Exploring a minibinder for a viral exoribonuclease-like protein

The surface this binder covers is a short strand flanked by helices and loops, where aromatic and other nonpolar side chains mingle with charged ones. It belongs to the 3'-5' exoribonuclease Rv2179c-like domain-containing protein of Kochitakasuvirus, and the sequence here may be just one domain. All structures and binding effects are computed estimates that no experiment has tested.

Target: MAKQIPTELSIDLETLGTSVESVILSVAMVTSTGEKFHIAIDPSEQIAAGRKVDASTIMWWLGPGAGEPARGAMTELMAKRKYGMEDAKLEIMSFLDGVLKKNPRVRVWGNSPSFDCEMLANFLGCKPWLFFNERDVRTARMVVGRTQASTGHDALADAEAQLTDAMRFIEVADKEARK

Starting binder: RMSKKAKLLDLAAFLHARYGRHVDPDDVDPDDVDPDAVPDDFDRENIDPDDIDRLFRAGMKVVLRLRDRLRRQ

Structure prediction before any mutation:
Amino acid sequence: MAKQIPTELSIDLETLGTSVESVILSVAMVTSTGEKFHIAIDPSEQIAAGRKVDASTIMWWLGPGAGEPARGAMTELMAKRKYGMEDAKLEIMSFLDGVLKKNPRVRVWGNSPSFDCEMLANFLGCKPWLFFNERDVRTARMVVGRTQASTGHDALADAEAQLTDAMRFIEVADKEARK
Amino acid sequence: RMSKKAKLLDLAAFLHARYGRHVDPDDVDPDDVDPDAVPDDFDRENIDPDDIDRLFRAGMKVVLRLRDRLRRQ
């Protein structure tokens, strides 16, 4: 019924850089109706295709910034299944097409969309969602605080926490509108 | 249907996403803007670049007021 129509989509990426052309290690997406997506992507094909790797991001992964839980989560995801670049694009587009078929106006949340949304769109070669439906989780978190992710640096857990915070922000904003 | 406050909160999240990647929201000084002066509707696809800073500050002012109210309980 009404819960079958996703109104919110949360995106989180794990990467080897902070630029739009950076290598993407994993993509996580979660919808307000509970659909989840989480894959790892092989960096070697991306590097061969010219996607960028930042030394500072490598050092972040190796050091206390990421920490052992995030390294372990990434290693485990890669060991389970690692997608080639073109297969990853197909899987990502299939999930997004499913969401957008149900709601072409879905709001897309990132921390920040200028990072997650722009990098993912560059990787795909298009932006499937409407740019004016992009929303920053940082704004929501200023109001409702931050839900702690279960693993800390697992992209799926982070995407779920982002969605929780975004939906709480919407709920609070709607309640304040009634006053 | 959405109240002015709710529209401004949503606007803040959109402008933060689109224009605020290099701005710390806690460093925004909202004192020079009146949120009630922001039009109830405008074309988010075609925001006048000269208005971006004012609109973002107006939205953030409402965000900070809501945050402060909720912290007081």

The 73-residue binder lays its first helix along the target's strand, Glu134 to Asp136, and its second beside the target's Met142, Val143 and Glu176. Every edit is to the binder, and each mutant is compared with the baseline, the best design so far.

What does S3T do? Predicted affinity is essentially unchanged. In the binder's opening loop, threonine rests against the target's Ala177 just as serine does, and its extra methyl finds no new partner. The baseline stays.

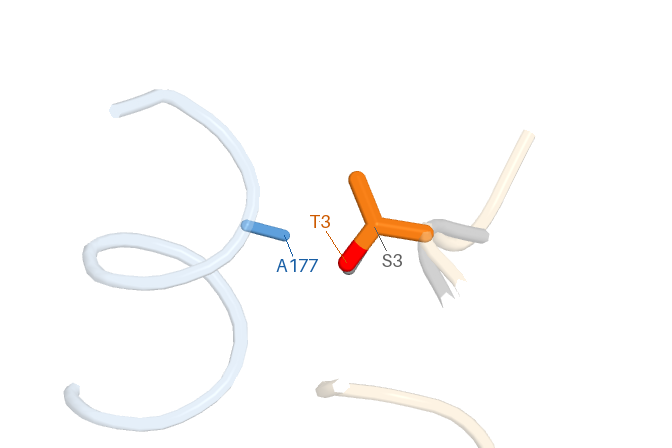
S3T beside the target's Ala177, with the old side chain gray, the new one orange and target residues blue. Throughout, dashed lines are the polar contacts of just the one model drawn; the description keeps to bonds found in a majority of the models.

How does H16R/P25L fare? The modelled interaction gets much weaker, and no reliable bound arrangement emerges. The binder's His16, in the first helix, hydrogen-bonds to the target's Arg138 and Thr139, while loop residue Pro25 leans on the target's Met142. Arginine may be unwelcome beside another arginine, and leucine may loosen the loop, but their effects cannot be separated.

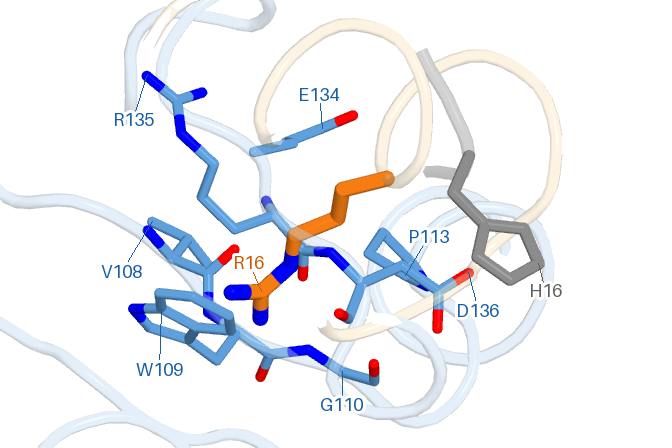
H16R overlaid on the baseline pose, near the target's Trp109, Pro113 and Glu134 to Asp136.

What comes of S3T/K5R/R54V/L66I? Predicted affinity increases. In the binder's first helix, Lys5 has no steady partner, whereas Arg5 forms a salt bridge with the target's Glu176. Neighboring Ala6 now meets the target's Glu176 and Ala177. In the second helix, Ile66 keeps leucine's contact with Glu176 but leaves the target's Val143 and Val172. The binder's Thr3 only grazes the target, and position 54 has no steady contact either way. The salt bridge is a plausible contributor, though no edit can claim the gain alone. All four enter the baseline.

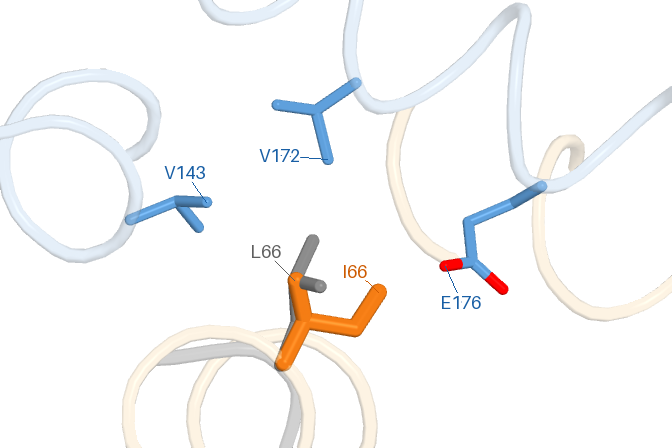
L66I with the target's Val143, Val172 and Glu176.

And M2D/D10E/A13K/V63F? Predicted affinity decreases sharply, leaving no trustworthy pose. In the baseline, the binder's Ala13 nestles among the target's Trp109, Arg135, Thr139 and Phe169, its backbone hydrogen-bonded to that of Asp136. Lysine may not fit there. The other edits lengthen the binder's Asp10, which pairs with the target's Arg135, enlarge Val63 against the target's Met142 and Val143, and put a charge at the peripheral position 2. Any could contribute.

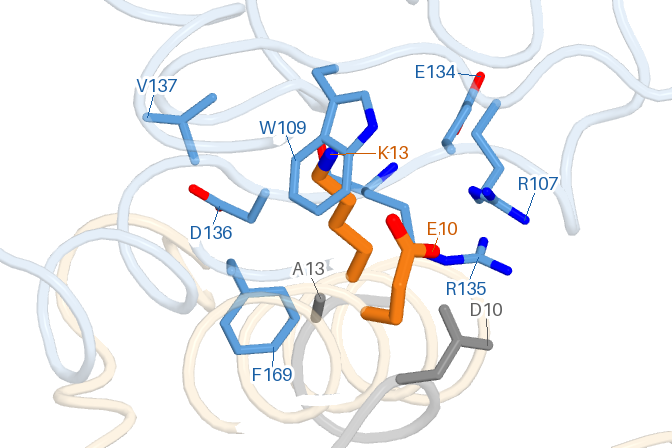
A13K and D10E overlaid on the baseline pose, near the target's Arg107, Trp109, Arg135 and Phe169.

What happens with E45S/L64I? The modelled interaction becomes far weaker, and the binder's placement is uncertain. Its loop residue Glu45 lies against the target's Phe132, and Leu64 in its second helix brushes the target's Met142. Serine has less reach and isoleucine suits helices less well, but these modest contacts do not explain so large a loss.

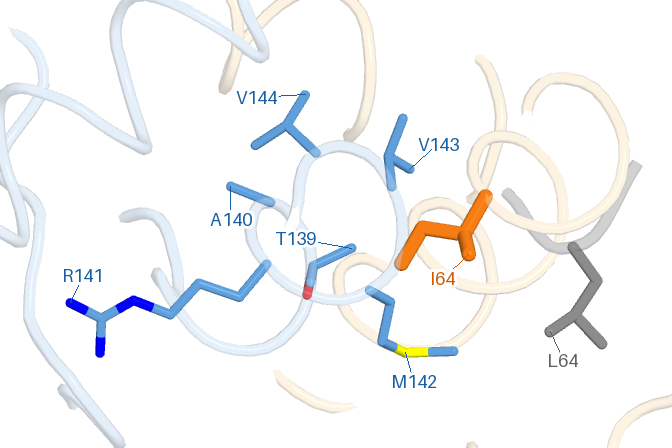
L64I overlaid on the baseline pose, beside the target's Thr139 to Val144.

Where does L9Y/A17V lead? To a steep decrease in predicted affinity, without a dependable pose. Both positions are in the binder's first helix: Leu9 sits against the target's Phe169 and Ala173, and Ala17 against Pro113 and the strand. Each replacement adds bulk, so crowding at either site is a reasonable guess.

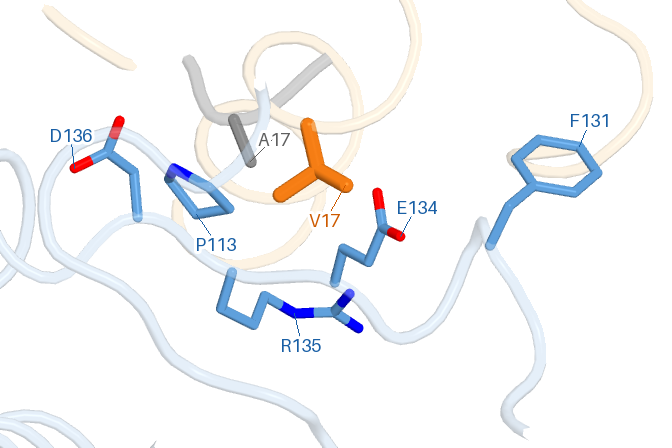
A17V overlaid on the baseline pose, near the target's Pro113, Phe131 and Glu134 to Asp136.

What is the effect of R44P? The modelled interaction gets stronger. The binder's Arg44, in a loop, puts a positive charge near the target's Arg135. Proline removes that charge and lightly touches the target's Phe132. Relief of repulsion probably helps, as might a stiffer loop. The edit joins the baseline.

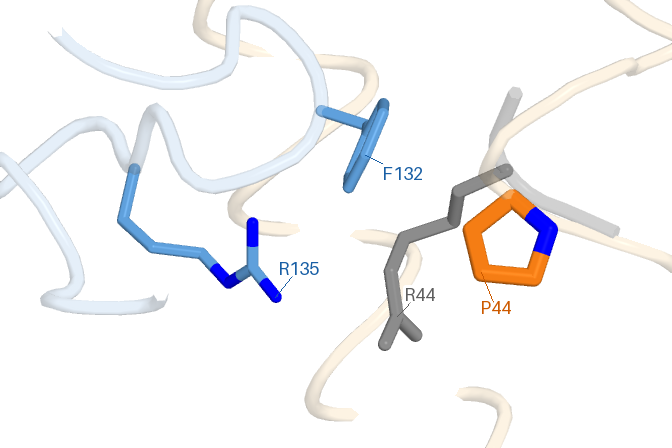
R44P with the target's Phe132 and Arg135.

What about R5Q? Predicted affinity decreases greatly, and no convincing pose remains. Neutral glutamine cannot reproduce the salt bridge from the binder's Arg5 to the target's Glu176. Since the starting lysine supports a pose without a steady bridge, positive charge here may matter beyond the bridge itself.

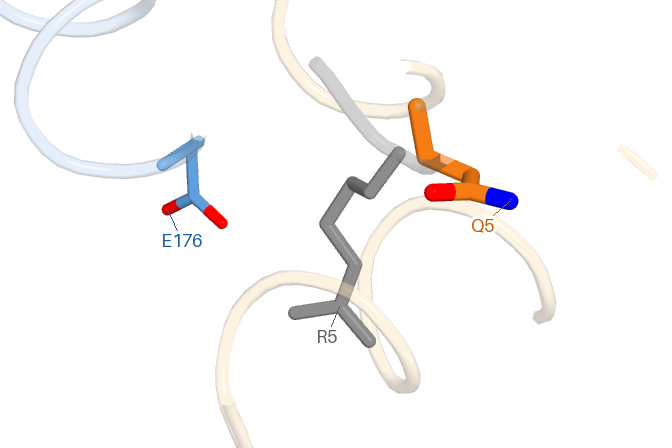
R5Q overlaid on the baseline pose, by the target's Glu176.

How does V63A/R72A compare? Predicted affinity increases. In the binder's second helix, Val63 presses on the target's Met142 and Val143, which alanine only skims. Position 72 has no steady contact before or after. The contacts offer no clear explanation, though a smaller, helix-favoring residue might let the helix settle better. Both edits are carried forward.

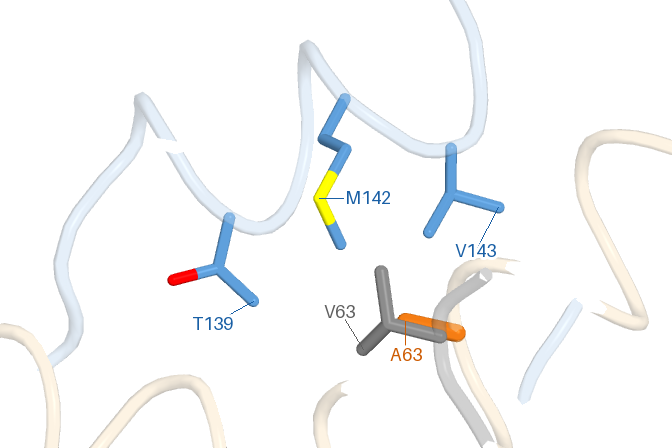
V63A with the target's Thr139, Met142 and Val143.

What does R21P bring? A weaker modelled interaction. This binder loop position keeps its backbone hydrogen bond to the target's Arg138, but proline loses arginine's contact with the target's Phe115. The binder's Pro25 also parts from Arg138. The long side chain seems useful for reaching the aromatic ring.

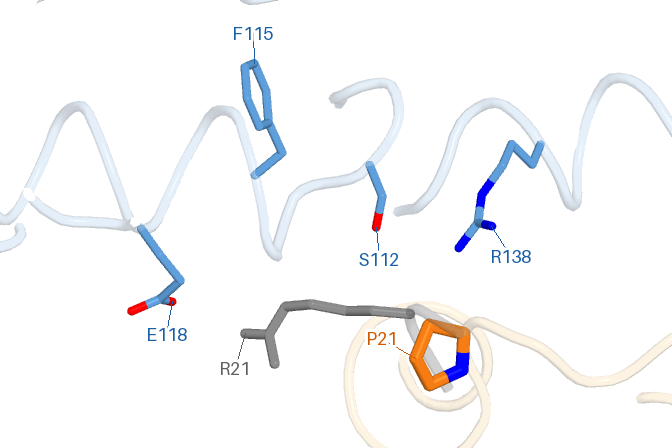
R21P with the target's Ser112, Phe115, Glu118 and Arg138.

And the pair R18Q/R21P? Predicted affinity decreases markedly, more than with R21P alone. In the binder's first helix, Gln18 escapes arginine's like-charge encounter with the target's Lys127 and hydrogen-bonds to the target's Glu134, but gives up contact with Phe131. The binder's Pro21 touches the target's Ser114 instead of Phe115, and its Glu45 leaves the target's Phe132. Covering these aromatic rings appears to be worth more than the tidier polar pairing.

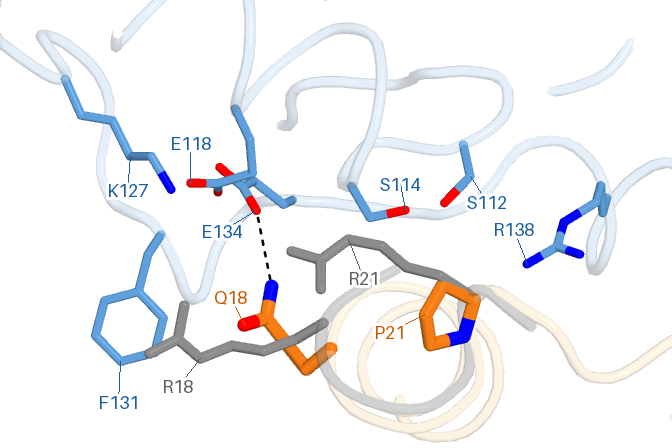
R18Q and R21P with the target's Ser114, Lys127, Phe131, Glu134 and Arg138.

What follows from A6V/D10E/F14M/I66L? The modelled interaction gets considerably weaker. Along the binder's first helix, Val6 loses alanine's contact with the target's Glu176, Glu10 loses aspartate's salt bridge to Arg135, and Met14 loses phenylalanine's contact with Phe131. In the second helix, Leu66 trades the target's Glu176 for Val143 and Val172. These conservative swaps seem to disturb a close fit, though none can be singled out.

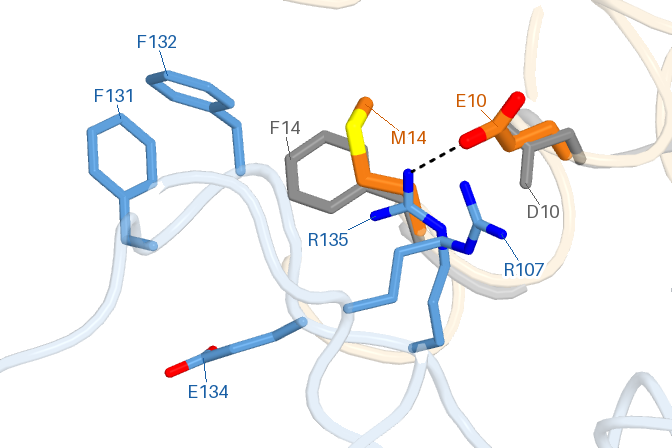
F14M and D10E with the target's Arg107, Phe131, Phe132 and Arg135.

How does L55I turn out? Predicted affinity decreases. Neither side chain at this position in the binder's second helix makes steady contact with the target. Elsewhere, the binder's Glu45 loses a salt bridge that the baseline now makes with the target's Arg105, while its Ile66 picks up the target's Val143. An indirect effect through the binder's own fold is possible.

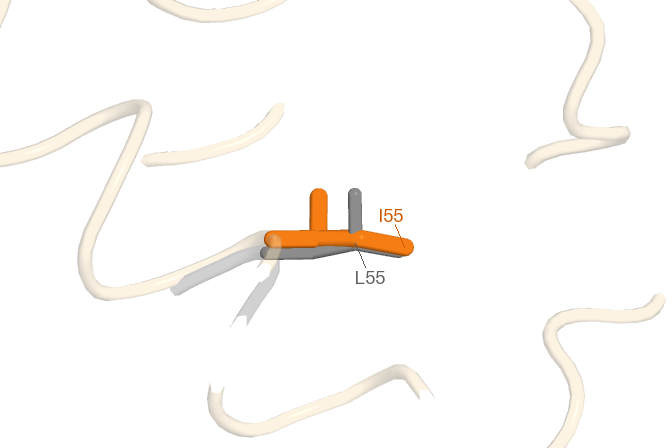
L55I, with no target residue near enough to draw.

What results from R1Y/A12L/F14Y/L64F? A much weaker modelled interaction. The binder's Leu12 meets the target's Thr139 more fully than alanine, Tyr14 keeps phenylalanine's partners, and Tyr1 remains peripheral. Phe64, however, only grazes the target's Met142, which leucine now contacts firmly. The binder's Thr3 and Ala6 lose their contacts with the target's Glu176, and its Ala13 leaves Phe169, suggesting that added bulk shifts the first helix.

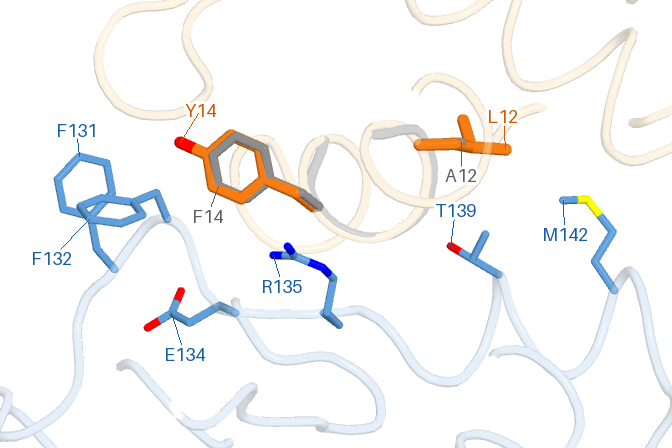
F14Y and A12L with the target's Phe131, Phe132, Arg135 and Thr139.

How does R5I/A17L/R21I/M60Y do? Predicted affinity decreases drastically, and the pose cannot be trusted. The edits remove the binder's arginines facing the target's Glu176 and Phe115, enlarge Ala17 against the strand, and replace flexible Met60 beside the target's Met142 with a ring. Losing the charge at position 5 might suffice, judging by R5Q.

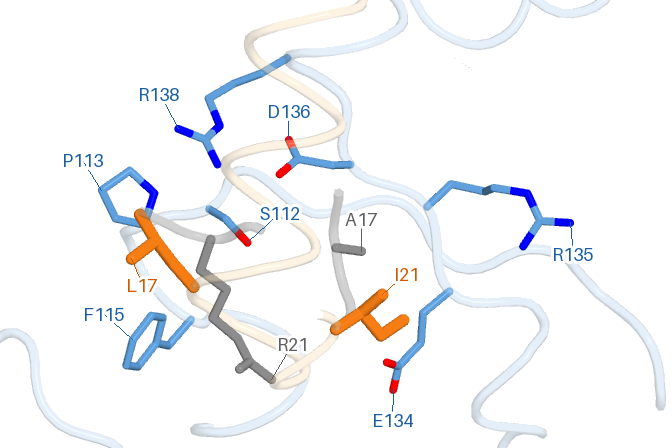
A17L and R21I overlaid on the baseline pose, near the target's Pro113, Phe115, Arg135 and Arg138.

The best design overall carries S3T/K5R/R44P/R54V/V63A/L66I/R72A. Its modelled interaction is far stronger than the starting binder's, and its interface is confidently predicted.

Final binder: RMTKRAKLLDLAAFLHARYGRHVDPDDVDPDDVDPDAVPDDFDPENIDPDDIDVLFRAGMKVALRIRDRLRAQ

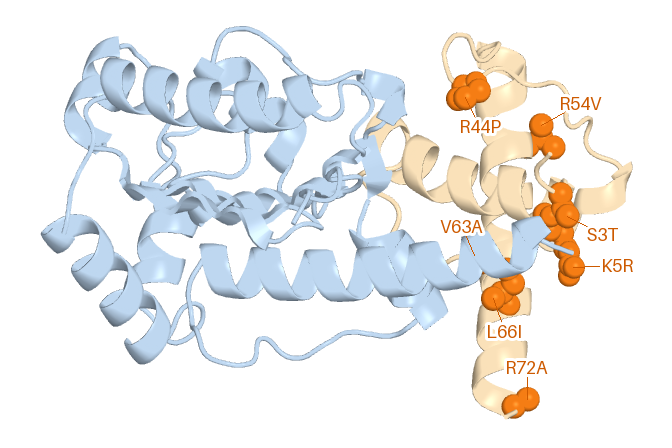
The final complex, with the target pale blue, the binder pale orange and the changed side chains as orange spheres.

What does this target want from a binder? The predictions favor a first helix lying close along the target's strand, with small Ala13 and Ala17, Leu9 against the target's Phe169, Phe14 against Phe131 and Phe132, and His16 hydrogen-bonded to Arg138 and Thr139. They favor complementary charges: the binder's Arg5 and Arg69 at the target's Glu176, Asp10 at Arg135, and Glu45 at Arg105. The binder's long Arg18 and Arg21 cover the target's Phe131 and Phe115, while Pro25, Met60 and Leu64 gather around the target's Met142, with alanine sufficient at position 63.

The predictions argue against a neutral residue at binder position 5, arginine at 44 near the target's Arg135, proline at 21 and isoleucine at 55. Extra bulk at 9, 13 and 17 also looks risky, though that evidence comes only from combined edits.